# Design review: an antibody Fv against a Burkholderia DUF7716 domain-containing protein

Target sequence: MRGPEDFKNRTFQLAEFIAVVRAKAERRAGYDPAWLYDVYGKDGDAELCPQQTIFIGDTVQVDDEDREIYPERVTELGYVFQYACEHFQDVVDLAYRQKPDASIEEVVRCLNHFDRYDDFLDLGPNGMKSQA

Starting Fv: VH: QVQLTESGPGLVAPSQSLSITCTVSGFSYSLGGVHWVRQPPGKGLEWLVVIKKKGSTYYNSALKSRLSISKDNSKSQVFLKMNSLQTDDTAMYYCARGFSMAYWGQGTTLTVSS VL: DIELTQSPATLSVTPGDSVSLSCRASQSVEVLLHWYQQKSHESPRLLIKYADFLESGIPSRFSGSGSGTDFTLSINSVETEDFGMYFCQQFYSNTYTFGGGTKLEIK

Modelled complex:
């Protein structure tokens, strides 16, 4: 990506964006607020699926009373917060670090597991962690 | 910008309880859980406890009987309590945030002395 | 809890030297290990995630390697600002254990 405009304020299929994140194409070394993003979906309570459309937008802000302030474009398009940039990147990076040939379905399971349990799904030789 | 600030009593007598607060400014959904880590003078880091974004808590097994952690999302605060303090609980106490503990406060010193 | 053993405890070097710091886990933590730097009177600073992922903003002279039980932090051409303590930390279990640290000091 030459700049944030190549990925922000756009829709992707989830599988497509996972590939972008795996390649680290949407980030730079060092702190740069212009490269920060959040992942938005149509239903924040639903589990993610690989063919789901997501919106990549500016980060959710928080006022002094800890109330969320969504970017105007996200609200206009009817999207809701799904994933923070840092968490999405960590889950994708760690999934492929543990299993370089992980399927998209396996990575999406890691994303759903982290969202539900605040913990990483183990893709190592011992297989999946508890199916709880 | 995300900042963490620890606040606590500074000096406490033995057998009393510690209560310290981590205040997180700039908090958003992108923020992970909050950890407490301590460092006795001249020694290494000792992880104490985490409260995760969704409220699950995990404790250092050696200290679990004396520790509790809670949070108040409306104030962006995380609270550490530690009972039955002894002189060897004297340390710098840090809060740290994130899945990978990328953000740290400056720490607050606790001295346990009679 | 998983124990992490760091060696050496102290490493005395001259600026410009290249060094390696060791961290050994009591059981496999796969790649779920971080490295931190702590300079005197400062809070810890994350250097390396997941054994070998360089944190944003960290100089490229730092690198990590290893998996399972044996991990290495390498510093190519040590600079004067690199002196201080280095800690490994595992997050394979929910207890997030730190190693005892390695002090990097000027010879």
């Amino acid at each position: 990506m030459r700049g944030p405009e190549d990925f922000k304020n756009r829709t992707f299929q989830l599988a497509e964006f996972i590939a972008v994140v795996r390649a680290k194409a949407e980030r730079r070394a060092g702190y740069d607020p212009a490269w920060l993003y959040d992942v938005y979906g149509k239903d924040g309570d639903a589990e993610l699926c690989p063919q789901q459309t997501i919106f990549i937008g500016d980060t959710v802000q928080v006022d002094d009373e800890d109330r969320e302030i969504y970017p105007e474009r996200v609200t206009e398009l009817g999207y809701v917060f799904q994933y923070a940039c840092e968490h999405f990147q960590d889950v994708v990076d760690l999934a492929y670090r543990q299993k370089p040939d992980a399927s998209i379905e396996e990575v999406v399971r890691c994303l759903n597991h982290f969202d539900r349990y605040d913990d990483f799904l183990d893709l190592g030789p011992n297989g999946m962690k508890s199916q709880a | 910008q995300v900042q963490l600030t620890e606040s606590g009593p500074g000096l406490v007598a033995p057998s009393q309880s510690l209560s310290i607060t981590c205040t997180v400014s700039g908090f958003s959904y992108s923020l992970g859980g909050v950890h407490w880590v301590r460092q006795p003078p001249g020694k290494g880091l000792e992880w104490l406890v985490v409260i995760k974004k969704k409220g699950s808590t995990y404790y250092n097994s050696a200290l679990k009987s004396r520790l509790s952690i809670s949070k108040d999302n409306s104030k962006s605060q995380v609270f550490l309590k530690m009972n039955s303090l002894q002189t060897d609980d004297t340390a710098m106490y840090y809060c740290a945030r994130g899945f990978s503990m990328a953000y740290w406060g400056q720490g607050t010193t606790l001295t346990v002395s009679s | 809890d998983i124990e992490l053993t760091q060696s050496p405890a102290t490493l005395s070097v001259t600026p410009g030297d290249s060094v390696s710091l060791s961290c050994r886990a009591s059981q496999s933590v796969e790649v779920l290990l971080h490295w931190y730097q702590q300079k005197s009177h400062e809070s810890p600073r994350l250097l390396i995630k997941y054994a070998d992922f360089l944190e944003s903003g960290i100089p490229s002279r730092f690198s990590g390697s290893g998996s399972g039980t044996d991990f290495t932090l390498s510093i190519n051409s040590v600079e004067t600002e690199d002196f201080g303590m280095y800690f490994c930390q595992q997050f394979y279990s929910n207890t997030y254990t730190f190693g005892g640290g390695t002090k990097l000091e000027i010879k």

The site combined a helical surface, bearing Asp90, Asp93, Leu94, Arg97 and Phe114, with a loop carrying Asp118 and Phe120. The light chain (LC) initially covered the stretch from Asp90 to Arg97, while the heavy chain (HC) met Asp90, Asp118 and both phenylalanines.

Binder residues are marked HC or LC, and all others belong to the target. Numbering is sequential along each chain and follows no antibody scheme. Every structure and effect on binding here was computed, and none was measured.

## 1. HC S28T + HC G98T

HC S28T + HC G98T seemed to leave predicted affinity intact. HC Ser28 had grazed Val60, and its replacement grazed Glu68 instead. HC Thr98 just reached Glu86 and His87, where glycine had made no steady contact. Neither threonine engaged firmly, and the starting Fv remained the parent sequence.

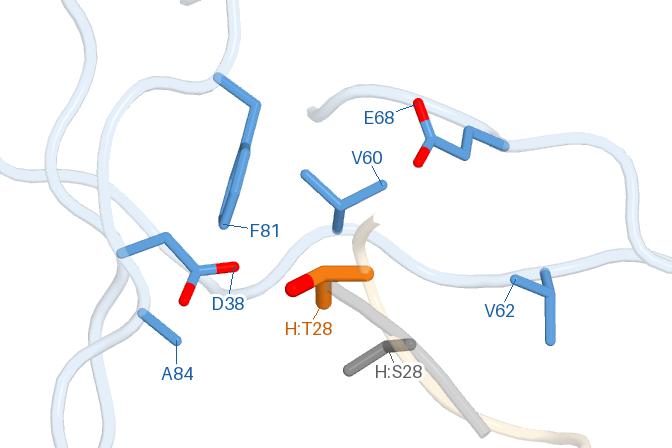
HC S28T with Val60, Val62 and Glu68, showing the old side chain in gray, the new in orange and target residues in blue. Throughout, dashed lines are the polar contacts of just the one model drawn; some don't hold up in repeat predictions, and the text doesn't count them.

## 2. HC S30Y + HC S100K

In the HC S30Y + HC S100K variant, modelled recognition of the target was essentially unchanged. HC Lys100 formed salt bridges with Glu86 and Asp90, which serine had only brushed. HC Tyr30 lost its predecessor's light contacts with Phe81, Ala84 and His87. Gain and loss may have cancelled, and neither mutation was kept.

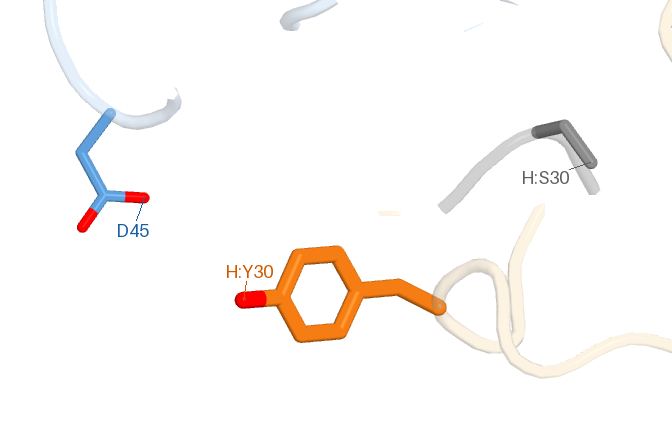
HC S30Y with Asp45, the old binder overlaid on the new pose.

## 3. HC S28L + HC F99L

With HC S28L + HC F99L, the complex was expected to form about as readily. HC Leu99 preserved the phenylalanine's packing against Asp90, Phe114 and Phe120 and added His87, suggesting that an aliphatic side chain could stand in for the ring. HC Leu28 left Val60 to rest against Asp66. The parent sequence stood.

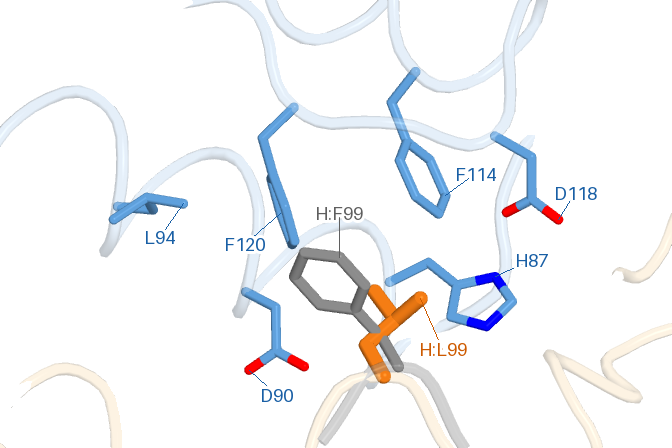
HC F99L among His87, Asp90, Phe114 and Phe120.

## 4. HC S28P + HC K53R

Relative to the parent sequence, HC S28P + HC K53R was predicted to bind better, and both mutations were carried forward. The contacts did not explain why. HC Pro28 skimmed Val60 as serine had, while HC Arg53 gave up packing and a backbone hydrogen bond with Asp118 for a faint contact with Asp115. Proline may have stiffened CDR-H1, but neither mutation was tested alone.

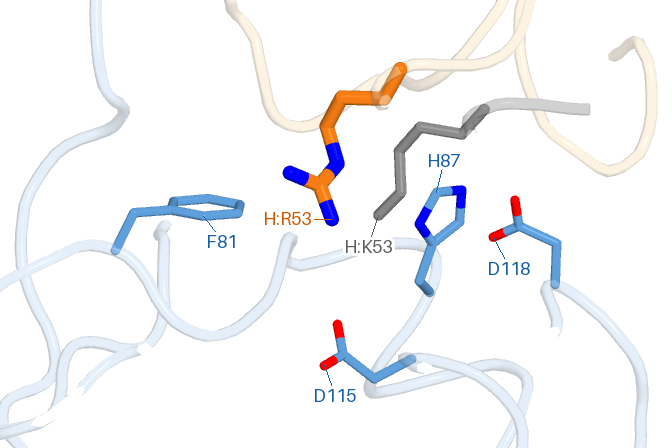
HC K53R with Asp115 and Asp118.

## 5. HC S30T + LC Y50S

With HC S30T + LC Y50S, computed affinity worsened, and the pair was dropped. LC Tyr50 had hydrogen-bonded to Asp90 and lain against Asp90, Leu94 and Phe120; serine offered only a backbone hydrogen bond to Arg97. HC Thr30 gained packing with Phe81, and HC Pro28 with Val62, but losing the ring probably outweighed both.

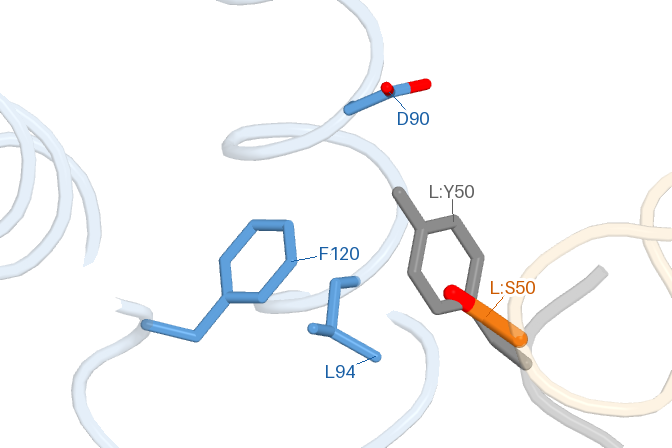
LC Y50S with Asp90, Leu94 and Phe120.

## 6. HC K52Y + LC F91A

HC K52Y + LC F91A appeared to diminish predicted affinity and was discarded. HC Tyr52 still lay against Asp118 but lacked the lysine's hydrogen bond to that residue's backbone. LC position 91 had no steady target contact in either form, so any cost there was probably indirect, perhaps through looser packing between the chains.

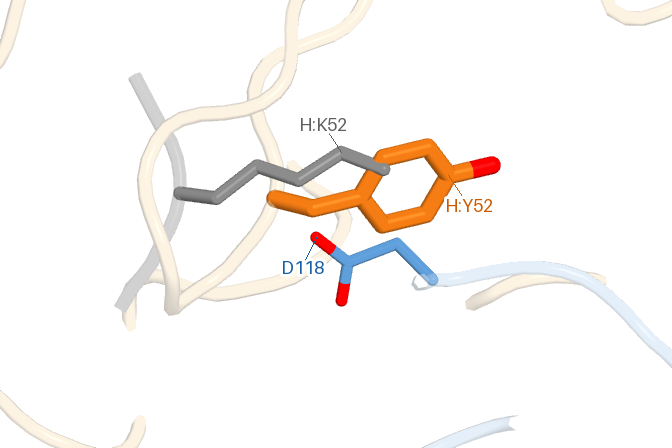
HC K52Y beside Asp118.

## 7. HC R53V + HC F99D

In the HC R53V + HC F99D variant, predicted recognition was poorer. HC Asp99 hydrogen-bonded to His87 but abandoned Phe114 and Phe120, and HC Val53 lost the faint contact with Asp115. A carboxylate likely suited this aromatic patch, flanked by acids, less well than phenylalanine or leucine. Neither mutation was retained.

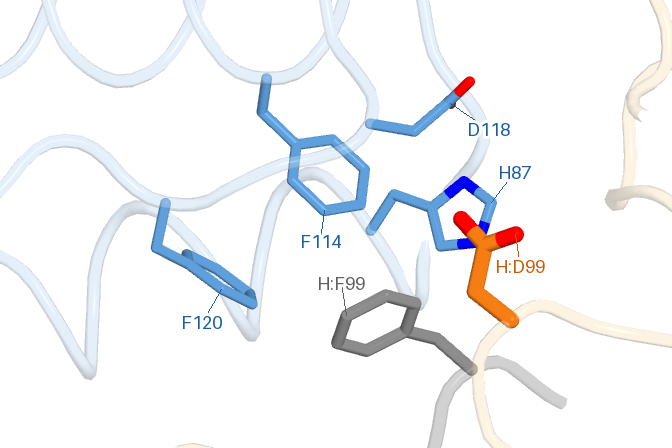
HC F99D with His87, Phe114 and Phe120.

## 8. HC G32P + LC Y50E

After HC G32P + LC Y50E, the complex was expected to form far less readily, so the parent sequence stayed. LC Glu50 still met Leu94 but lost Phe120 and replaced the hydrogen bond to Asp90 with a nearby like charge, a plausible source of repulsion. HC Pro32 lost glycine's slight contact with His87 and may also have strained its loop.

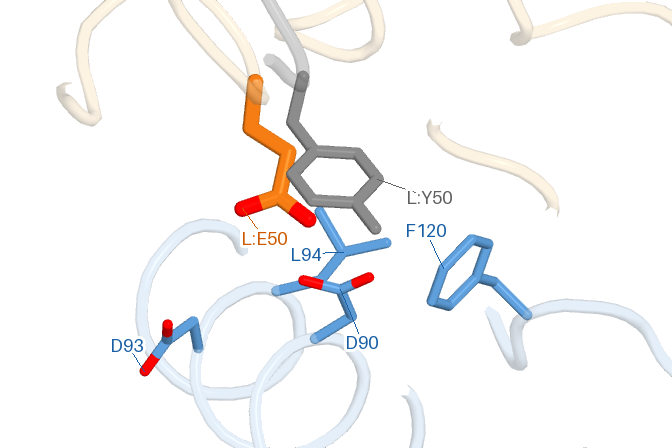
LC Y50E with Asp90, Asp93, Leu94 and Phe120.

## 9. HC K52H + LC F53E

HC K52H + LC F53E was predicted to bind much like the parent sequence and was not adopted. HC His52 stayed against Asp118 without the hydrogen bond, while LC Glu53 traded packing with Asp93 and Arg97 for a salt bridge to Arg97. The pose shifted, and the salt bridge from LC Lys49 to Asp90 broke. New links may have compensated: HC Arg53 paired with Glu68, HC Ser56 with Asp118, and HC Tyr58 with the Tyr117 backbone.

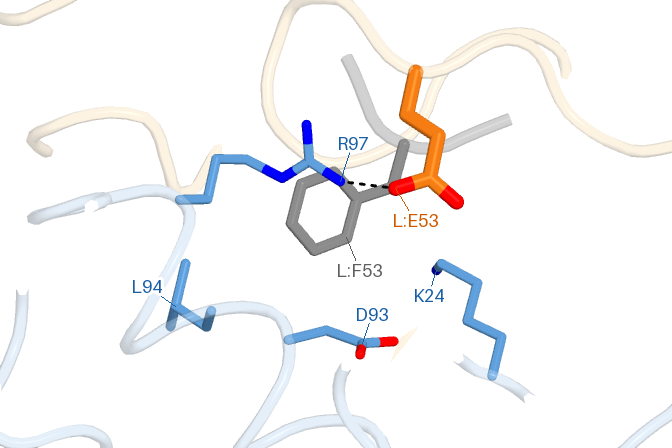
LC F53E with Asp93 and Arg97.

## 10. HC K52S + LC S93G

Computed affinity fell with HC K52S + LC S93G, and both were set aside. HC Ser52 scarcely reached Asp118 and made no hydrogen bond to its backbone. LC Gly93 picked up only a glancing contact with Asp119. Together with steps 6 and 9, this suggested that the lysine's bond mattered unless other contacts replaced it.

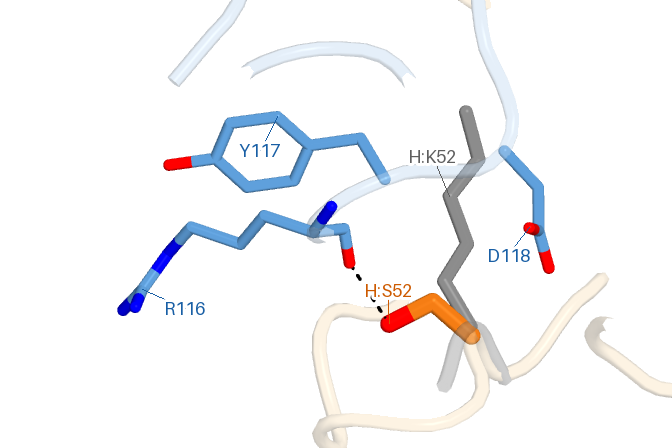
HC K52S with Arg116, Tyr117 and Asp118, the old binder overlaid on the new pose.

## 11. LC F53Y + LC S56K

LC F53Y + LC S56K seemed to preserve modelled affinity, and the parent sequence was unchanged. LC Tyr53 sat more loosely on Asp93 and Arg97 than phenylalanine had. LC Lys56 brushed Tyr31 in place of Arg28 and Gly30. As in step 9, close packing at LC position 53 appeared dispensable.

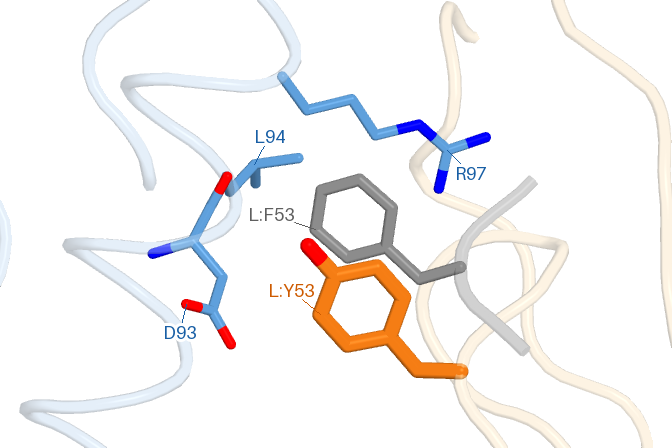
LC F53Y with Asp93, Leu94 and Arg97.

## 12. HC Y29V + LC Y50L

In the HC Y29V + LC Y50L variant, predicted recognition was far poorer. LC Leu50 held on to Leu94 but lost Asp90 and Phe120, hinting that hydrophobicity alone could not replace tyrosine. HC Val29 also lost the packing that tyrosine had made against Glu68, although HC Pro28 and HC Ser30 now engaged that residue. The two losses could not be separated, and the pair was rejected.

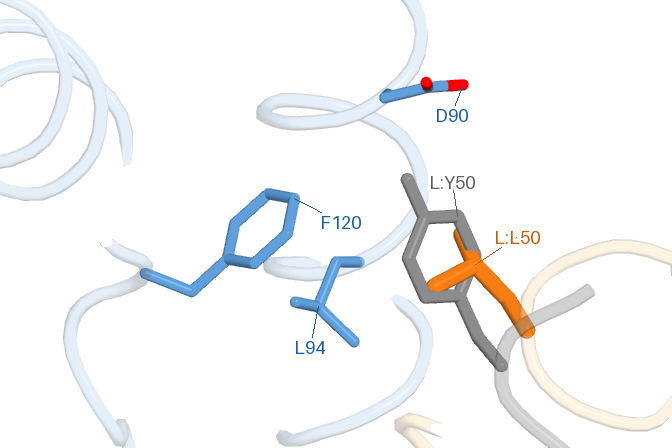
LC Y50L with Asp90, Leu94 and Phe120.

## 13. HC P28Y + HC S100H

With HC P28Y + HC S100H, the complex was expected to form less readily, and neither mutation was kept. Both positions gained contact: HC Tyr28 settled against Val60, and HC His100 hydrogen-bonded to Asp90. However, HC Tyr29 came away from Glu68, so replacing the proline may have disturbed CDR-H1.

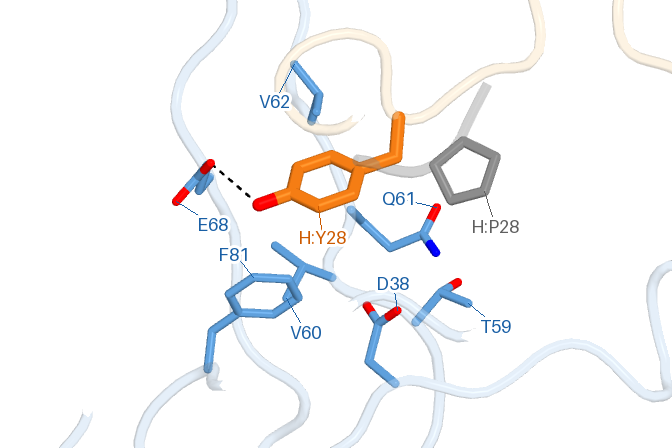
HC P28Y with Val60, Val62 and Glu68.

## 14. HC L31H + HC G32F

Relative to the parent sequence, HC L31H + HC G32F was predicted to bind far better, and it became the new parent. HC Leu31 had lacked a steady contact, whereas histidine hydrogen-bonded to Glu68 and lay against Phe81. HC Phe32 covered Ala84, Glu86 and His87, where glycine had only skimmed His87.

The pose shifted, bringing HC Pro28 onto Val62 and Glu68 and HC Arg53 onto Phe114, while HC Tyr29 left Glu68 and LC Tyr50 left Phe120. The two new rings probably filled an underused part of the interface, though their separate shares were unknown.

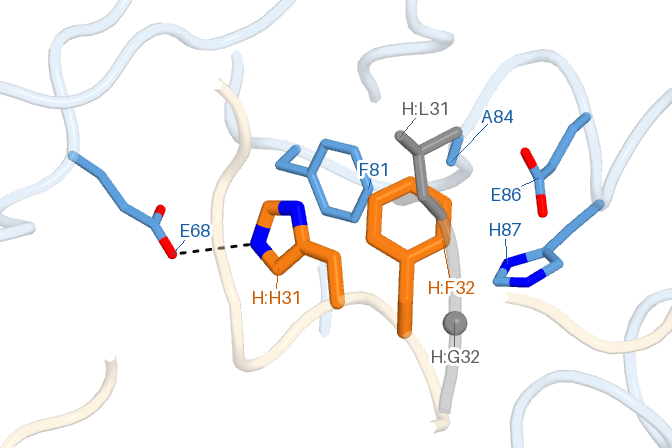
HC L31H + HC G32F with Glu68, Phe81, Ala84, Glu86 and His87, the old binder overlaid on the new pose.

## 15. HC S100L + HC A102Y

Computed affinity improved with HC S100L + HC A102Y, and both were kept. HC Leu100 surrendered the hydrogen bond that serine had by then formed with Asp90. HC Tyr102 supplied one and packed against Glu86 and Asp90, where alanine had made no steady contact. LC Tyr50 lost its earlier hydrogen bond and packing with Asp90, while LC Lys49 gained a salt bridge to Asp93 but neared the like charge of Arg27. Broader coverage of the acidic helix may explain the gain.

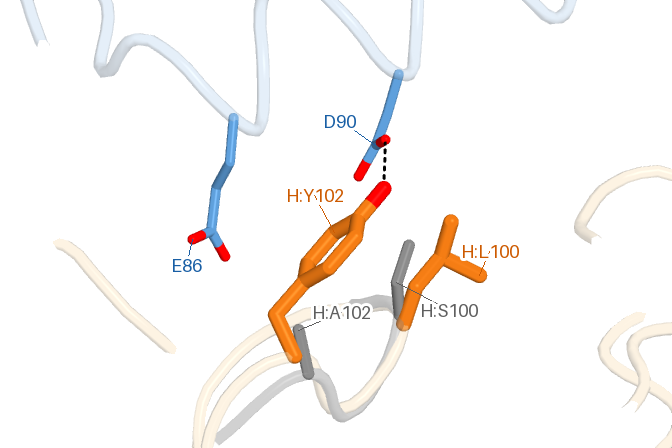
HC S100L + HC A102Y with Glu86 and Asp90.

## The resulting design and what the target wants

The best design carried HC S28P + L31H + G32F + K53R + S100L + A102Y and an unchanged LC. It was predicted to bind far better than the start, with a confidently modelled interface.

Final Fv: VH: QVQLTESGPGLVAPSQSLSITCTVSGFPYSHFGVHWVRQPPGKGLEWLVVIKRKGSTYYNSALKSRLSISKDNSKSQVFLKMNSLQTDDTAMYYCARGFLMYYWGQGTTLTVSS VL: DIELTQSPATLSVTPGDSVSLSCRASQSVEVLLHWYQQKSHESPRLLIKYADFLESGIPSRFSGSGSGTDFTLSINSVETEDFGMYFCQQFYSNTYTFGGGTKLEIK

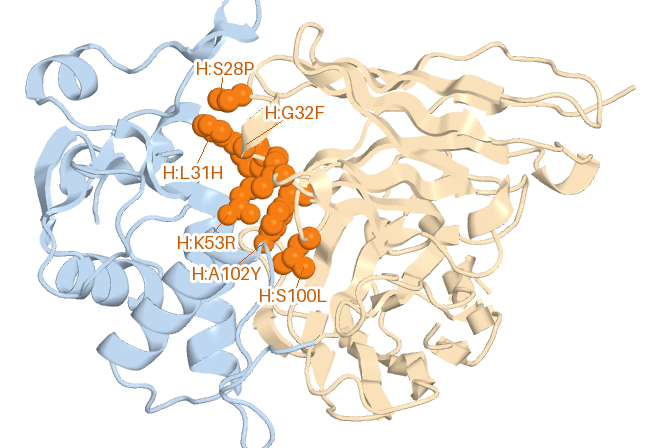
The whole final complex, with the target pale blue, the binder pale orange and side chains that differ from the start as orange spheres.

The predictions favored rings that combined packing with hydrogen bonding along the target's acidic face. In CDR-H1, that meant HC His31 paired with HC Phe32, spanning Glu68, Phe81 and the helix around His87, with HC Pro28 alongside. Around Asp90, it meant HC Tyr102, introduced with HC Leu100, and LC Tyr50, which finally bonded to the Asp90 backbone and rested on Asp93 and Leu94.

They also favored a hydrophobic residue at HC position 99, facing Phe120, and long basic side chains at HC positions 52 to 54, facing the stretch from Phe114 to Asp118. The best model kept complementary charges on the helix, with LC Lys49 against Asp90 and Asp93 and LC Asp52 against Arg97.

The changes to avoid, each inferred from paired mutations, were replacing LC Tyr50, putting an acid there or at HC position 99, exchanging HC Pro28 for tyrosine, and losing the HC Lys52 hydrogen bond without compensation.